The target is TusB, a sulfurtransferase complex subunit from a Xanthomonadales bacterium.

Target sequence: MSALHHVSVGPTAREHWAQLELALGEGDVLVLLDGATADLAAIAAWKRSLALELRCVIPQIALLAGLAVPPAIEVIDDRHWWRLIASHEILLEWN

Starting nanobody, numbered sequentially along its chain: DVQLVESGGGLVQPGGSLRLSCAASESISSSQTMAWYRQGPGEQRELVAVIVSRDRTLYADSVKGRFTISRDNAKNMVYLLMSNLRPEDTAVYYCNRNKSRPWGQGTQVTVSS

All structures and outcomes here are computed predictions, plausible but untested by experiment.

Problem: The starting nanobody is the first template. Its T33 hydrogen-bonds to target H6 and E93, and its L58 rests against target D78, W81 and W82. Is the T33Y/L58F candidate predicted to hold the target more tightly?

Solution: Seemingly not; its modelled grip loosens greatly. F58 keeps the leucine's partners. Y33 meets target I85 and L91 and makes a backbone hydrogen bond with E93, but the threonine's bonds are gone. That loss may contribute, though the mutations cannot be judged separately.

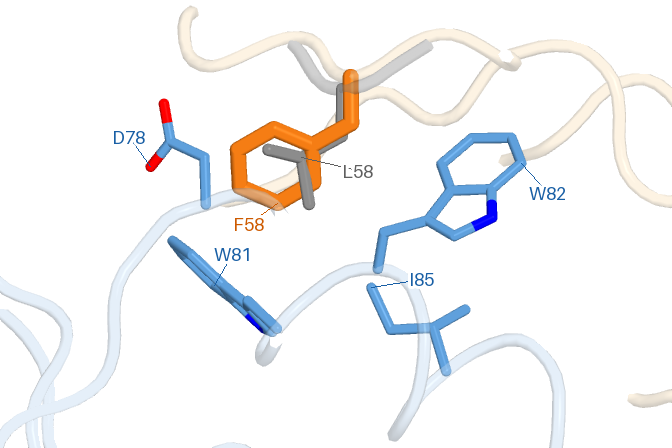
L58F beside target D78, W81, W82 and I85, with the old side chain gray, the new one orange and target residues blue. These views use one predicted model apiece and draw its polar contacts as dashes; a bond that most other predictions lack is treated as absent in the text.

Problem: Binder L58 touches target D78, W81 and W82, while binder R101, in CDR3, has no lasting partner. L58I with R101G: keep or toss, for predicted binding?

Solution: Toss; predicted binding worsens sharply. I58 retains both target tryptophans but loses D78, and binder R56 loses its salt bridge to target D34. G101 also lacks a steady partner, although glycine could make the loop too flexible.

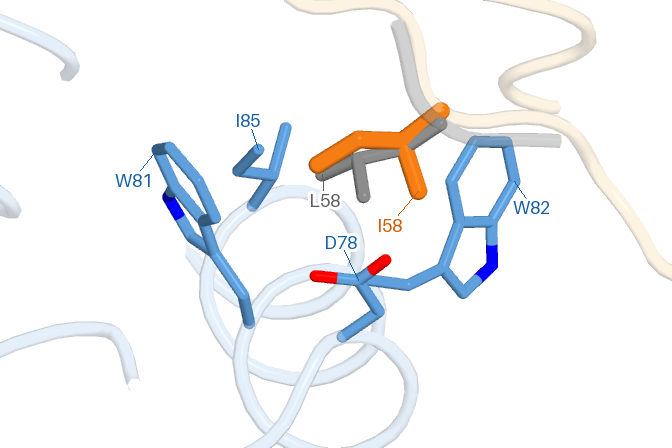
L58I beside target D78, W81, W82 and I85.

Problem: In CDR2, binder V50 leans on target I85, and binder L58 on target D78, W81 and W82. Which way do V50W and L58W shift predicted affinity?

Solution: Downward; predicted affinity drops steeply. The candidate cannot be placed reliably on the target, so no contacts explain the result. Two added tryptophans may simply crowd this surface.

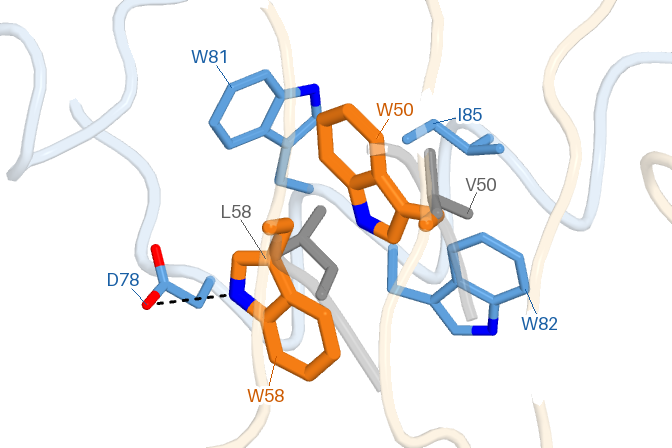
V50W and L58W with target D78, W81, W82 and I85.

Problem: Binder K99 hydrogen-bonds to the target backbone at I85, A86 and H88 and touches H88 and E89. Binder R101 has no stable contact. Is predicted binding preserved with K99V and R101Q?

Solution: Yes, essentially preserved in the model, and the template stays. V99 touches only target E89, and Q101 remains unengaged. The lysine's bonds seem dispensable, though a new salt bridge from binder R54 to target D34 may compensate.

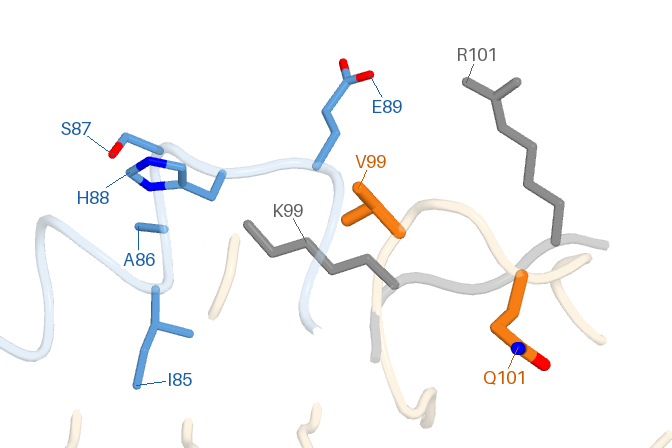
K99V and R101Q near target I85, A86, H88 and E89.

Problem: Binder T33, in CDR1, hydrogen-bonds to target H6 and E93, while binder Y59 only grazes target W82. Is the T33K/Y59I candidate expected to hold on more tightly?

Solution: Seemingly not; its predicted grip is far looser. I59 still grazes target W82. K33 touches target L91 and makes a backbone hydrogen bond with E93, but forms no salt bridge. Lysine is probably too long to reproduce the bonds of threonine's hydroxyl.

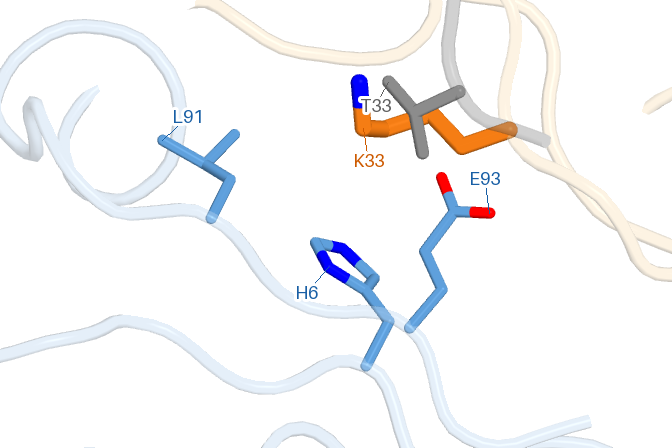
T33K with target H6, L91 and E93.

Problem: In CDR2, binder R54 has no steady partner, while binder R56 forms a salt bridge with target D34 and touches A62. R54Y with R56V: keep or toss?

Solution: Keep; predicted binding improves, and this candidate becomes the template. Y54 lies against target L33, I61 and A62 and hydrogen-bonds to both the side chain and backbone of D34. V56 meets target I61 and W81. Together they plausibly cover more nonpolar surface while still giving the aspartate a polar partner.

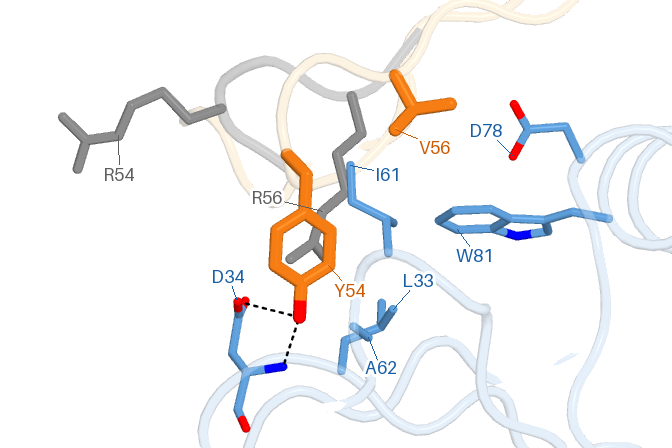
R54Y and R56V among target L33, D34, I61, A62 and W81.

Problem: The new template's Y54 engages target L33, D34, I61 and A62, and its V56 touches target I61 and W81. In which direction do Y54G and V56R move predicted affinity?

Solution: Downward; affinity is expected to drop. R56 reaches the same residues as the valine, but G54 holds none of the tyrosine's contacts. This points to the missing ring and hydroxyl, without ruling out a cost from the arginine.

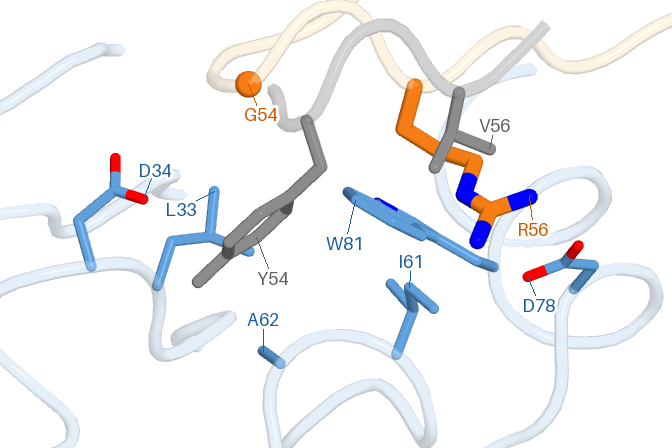
Y54G and V56R among target L33, D34, I61, A62 and W81.

Problem: Binder S31 hydrogen-bonds to target N95, and binder V52 sits against target W81. Does predicted binding survive S31A and V52A intact?

Solution: No, it is greatly reduced in the model. A31 has no hydroxyl and merely brushes target E93 and N95, while A52 still reaches target W81. The lost hydrogen bond and the smaller nonpolar side chain could both matter.

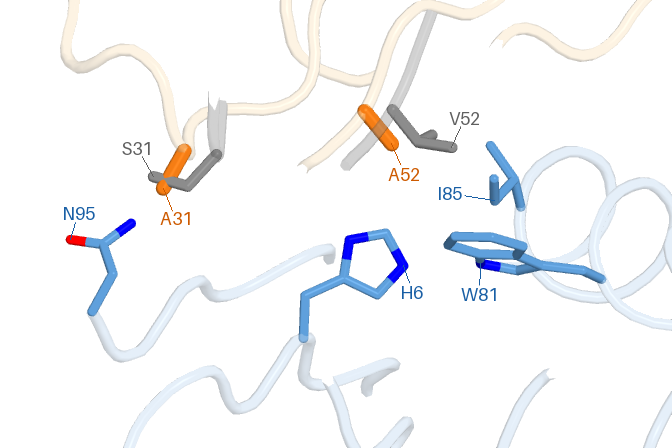
S31A and V52A with target H6, W81, I85 and N95.

Problem: Binder T33 hydrogen-bonds to target H6 and E93 and touches L91. Binder N98 lies against target L91 and E93. Do T33R and N98Q tighten the predicted hold?

Solution: Seemingly not; the computed grip weakens markedly. Q98 gains a hydrogen bond to the backbone of target L91. R33 keeps the contact with target L91 and the backbone bond with E93, but loses threonine's other bonds. Again, a large residue seems ill suited beside these target strands.

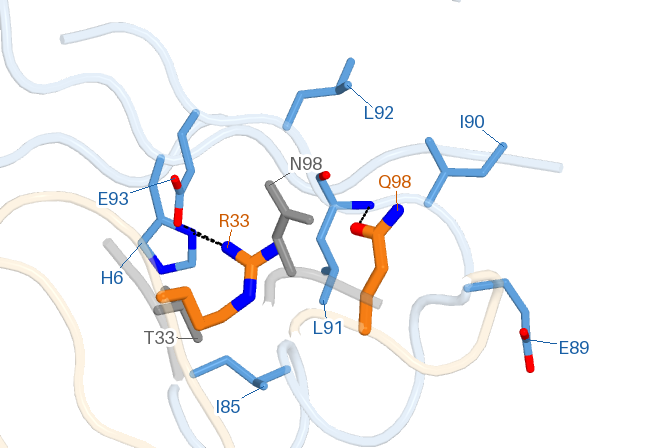
T33R and N98Q near target H6, L91 and E93.

Problem: Binder Y54 hydrogen-bonds to target D34 and covers L33, I61 and A62. Binder L58 touches target D78, W81 and W82. Y54I with L58Y: keep or toss?

Solution: Toss; predicted binding is much worse. No dependable bound arrangement emerges, so the cause is uncertain. Isoleucine cannot supply tyrosine's hydroxyl, and a ring at binder position 58 may fit poorly.

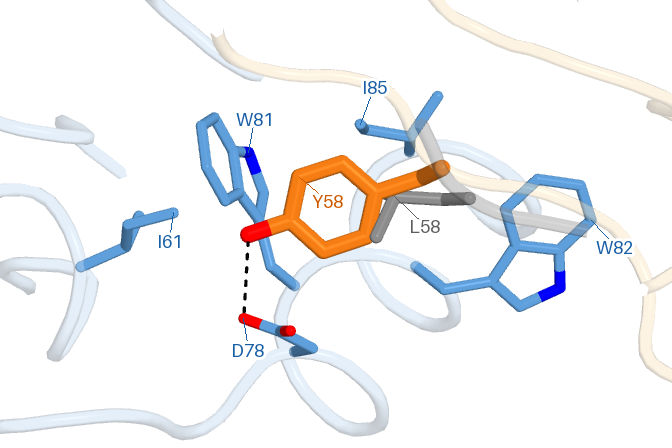
L58Y beside target I61, D78, W81, W82 and I85.

Problem: Binder S53 only skims target L33, D34 and W81. Binder K99 touches target I85, H88 and E89, hydrogen-bonding to the backbone of the first two. Which way do S53K and K99S shift predicted affinity?

Solution: Upward; predicted affinity rises, and both mutations join the template. K53 forms a salt bridge with target D34, hydrogen-bonds to S8 and rests on L33. S99 bonds to the backbone of target E89. Lysine's reach and positive charge plausibly suit the aspartate, although neither mutation is tested alone.

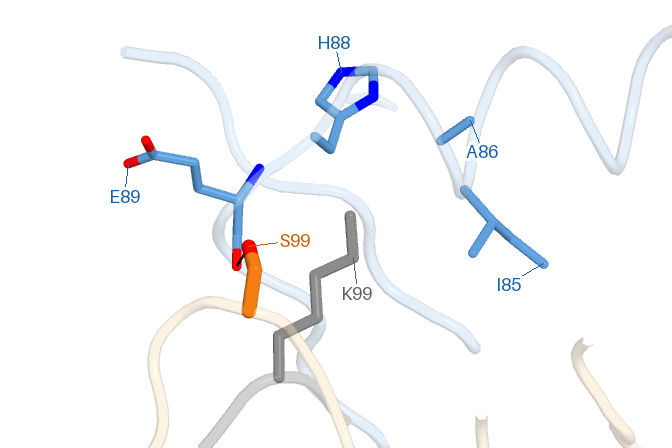
K99S with target I85, A86, H88 and E89.

Problem: In this template, binder V52 nestles against target H6 and W81, and binder N98 touches target L91 and hydrogen-bonds to its backbone. Is predicted binding preserved in the V52S/N98T candidate?

Solution: No, modelled binding falls a long way, and the placement is too uncertain to show contacts. Serine may be too small and polar for the target's rings, and threonine may miss the asparagine's bond.

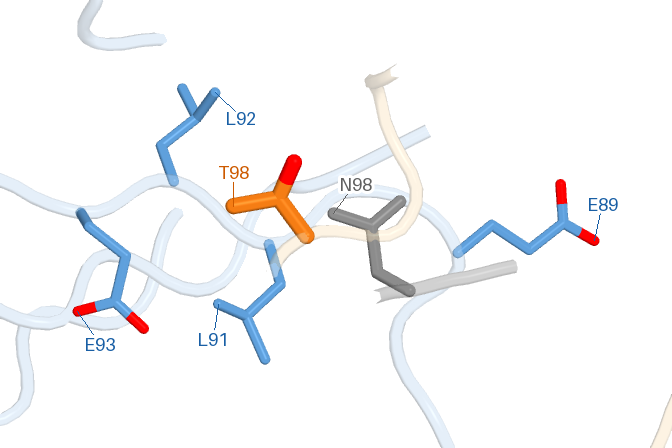
N98T near target E89, L91, L92 and E93.

Problem: Binder L58 contacts target D78, W81 and W82, while binder N98 bonds to the backbone of target L91. Is the L58F/N98S candidate predicted to grip more tightly?

Solution: Seemingly not; its modelled grip loosens. S98 bonds to the backbone of target E89 instead. F58 adds target I85, but binder L47 loses that same residue and binder V56 loses target W81. The ring may gain its contact at its neighbours' expense.

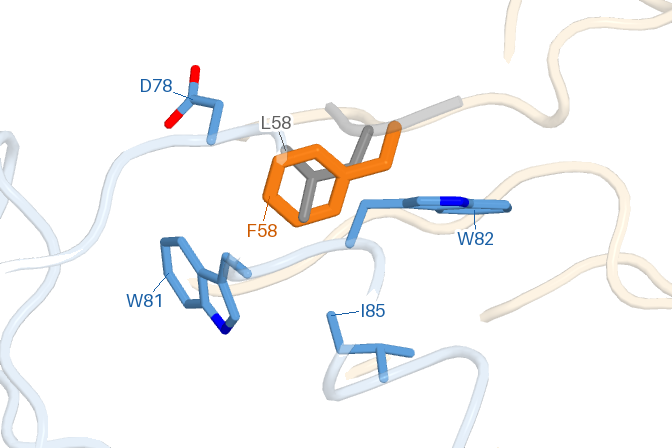
L58F with target D78, W81, W82 and I85.

Problem: Binder L58 lies on target D78, W81 and W82, and binder S99 bonds to the backbone of target E89. L58I with S99K: keep or toss?

Solution: Either. Predicted binding is about the same, so the template stands. I58 keeps the leucine's partners, while K99 touches target E89 and bonds to the backbone of A86. Isoleucine thus seems tolerable in this setting. Restoring K99 without evident cost also hints that S53K supplies the earlier gain.

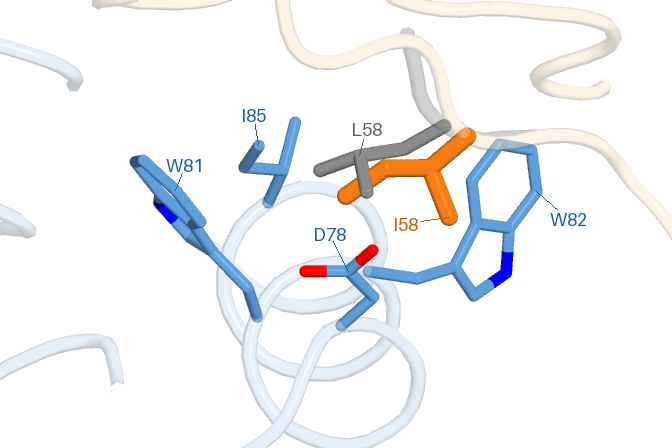
L58I with target D78, W81, W82 and I85.

Problem: Binder V52 touches target H6 and W81, and binder L58 touches target D78, W81 and W82. Where do V52T and L58I send predicted affinity?

Solution: Downward; computed affinity drops heavily, with no trustworthy bound structure. Since L58I is tolerated in the previous candidate, suspicion falls on V52T or the combination. Threonine resembles valine in shape but puts a hydroxyl where a methyl group may be needed.

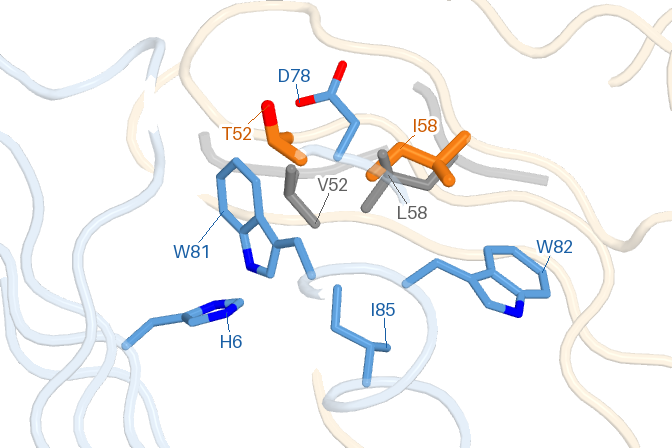
V52T and L58I among target H6, D78, W81 and W82.

Problem: Binder K53 hydrogen-bonds to target S8, touches L33 and pairs with D34. Binder L58 meets target D78, W81 and W82. Is predicted binding preserved with K53R and L58F?

Solution: No, it is much reduced in the model. R53 keeps the salt bridge but loses the bond to target S8. F58 again reaches target I85 as binder L47 loses it, and binder A60 leaves target W82. Either mutation could be responsible.

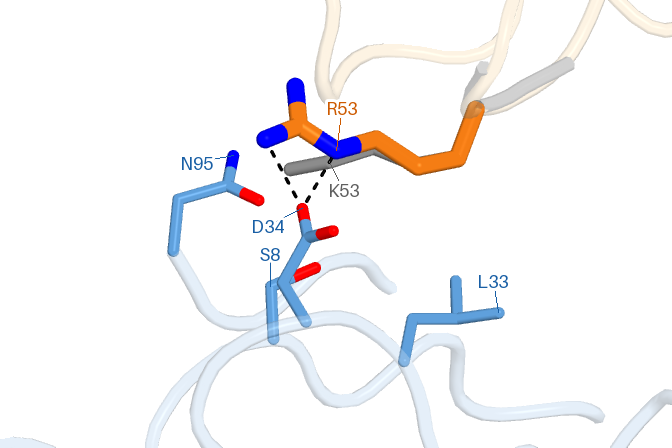
K53R beside target S8, L33, D34 and N95.

Problem: Binder Y54 covers target L33, D34, I61 and A62, hydrogen-bonding to D34, while binder Y59 hardly reaches target W82. Do Y54W and Y59S give a tighter predicted hold?

Solution: Seemingly not; the predicted grip slackens. S59 remains marginal. W54 still bonds to the side chain of target D34, but loses the bond to its backbone and the contact with I61. Binder V56 also loses target I61 and W81, suggesting that the larger ring disturbs the local fit.

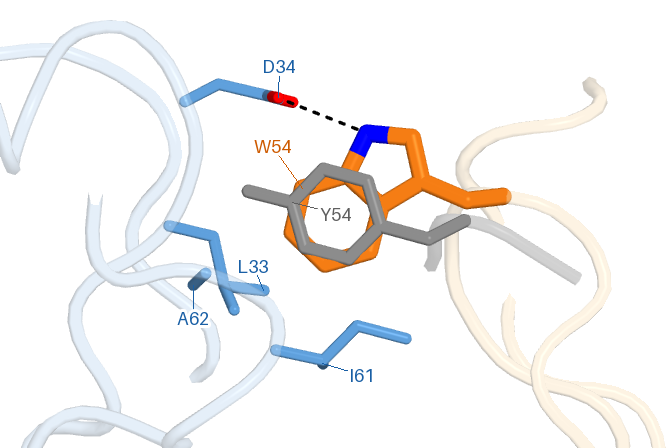
Y54W with target L33, D34, I61 and A62.

Problem: Binder Y59 brushes target W82, and binder S99 hydrogen-bonds to the backbone of target E89. Y59W with S99G: keep or toss?

Solution: Either. Predicted binding is essentially unaffected, and the template is retained. W59 makes a backbone hydrogen bond with target R79, which also forms a salt bridge with binder D61, while G99 has no lasting contact. The changes may cancel, or both positions may matter little.

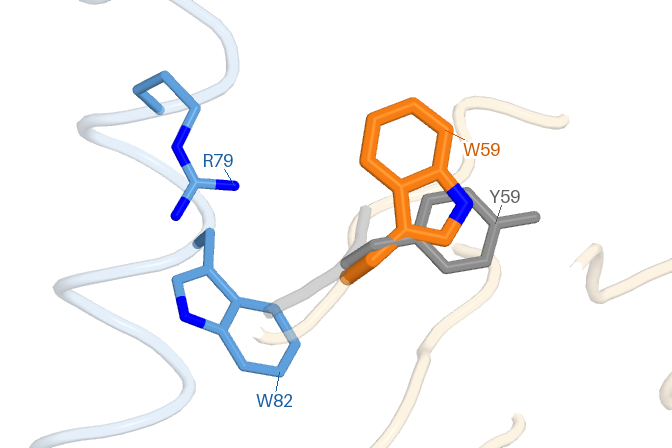
Y59W near target R79 and W82.

The best design overall carries S53K, R54Y, R56V and K99S. It is predicted to bind far better than the starting nanobody, and its interface is modelled with confidence.

Final sequence: DVQLVESGGGLVQPGGSLRLSCAASESISSSQTMAWYRQGPGEQRELVAVIVKYDVTLYADSVKGRFTISRDNAKNMVYLLMSNLRPEDTAVYYCNRNSSRPWGQGTQVTVSS

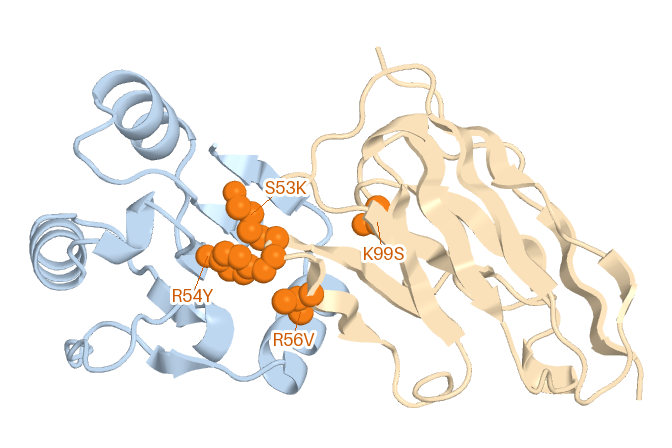
The whole final complex, with the target pale blue, the binder pale orange and side chains that differ from the start as orange spheres.

The predictions favor a binder whose CDR2 combines polar bonds to target D34 with close nonpolar packing nearby. Lysine at binder position 53 supplies a salt bridge and reaches target S8. Tyrosine at 54 hydrogen-bonds to the same aspartate while covering target L33, I61 and A62, and valine at 56 spans target I61 and W81.

Against the target's helical W81, W82 and I85, they favor moderately sized aliphatic side chains: binder L47, V50, V52 and L58. Along the target's strands and chain end, they favor compact hydrogen bonders: binder T33 for target H6 and E93, binder N98 for the backbone of target L91, and binder S31 for target N95. Binder position 99 appears permissive.

The model disfavors candidates with an aromatic residue at binder position 58, a large one at 33, a smaller or polar one at 52, or a replacement for Y54 or N98. Because the mutations come in pairs, these are recurring patterns rather than isolated effects, but they suggest avoiding extra bulk where a compact side chain already fits.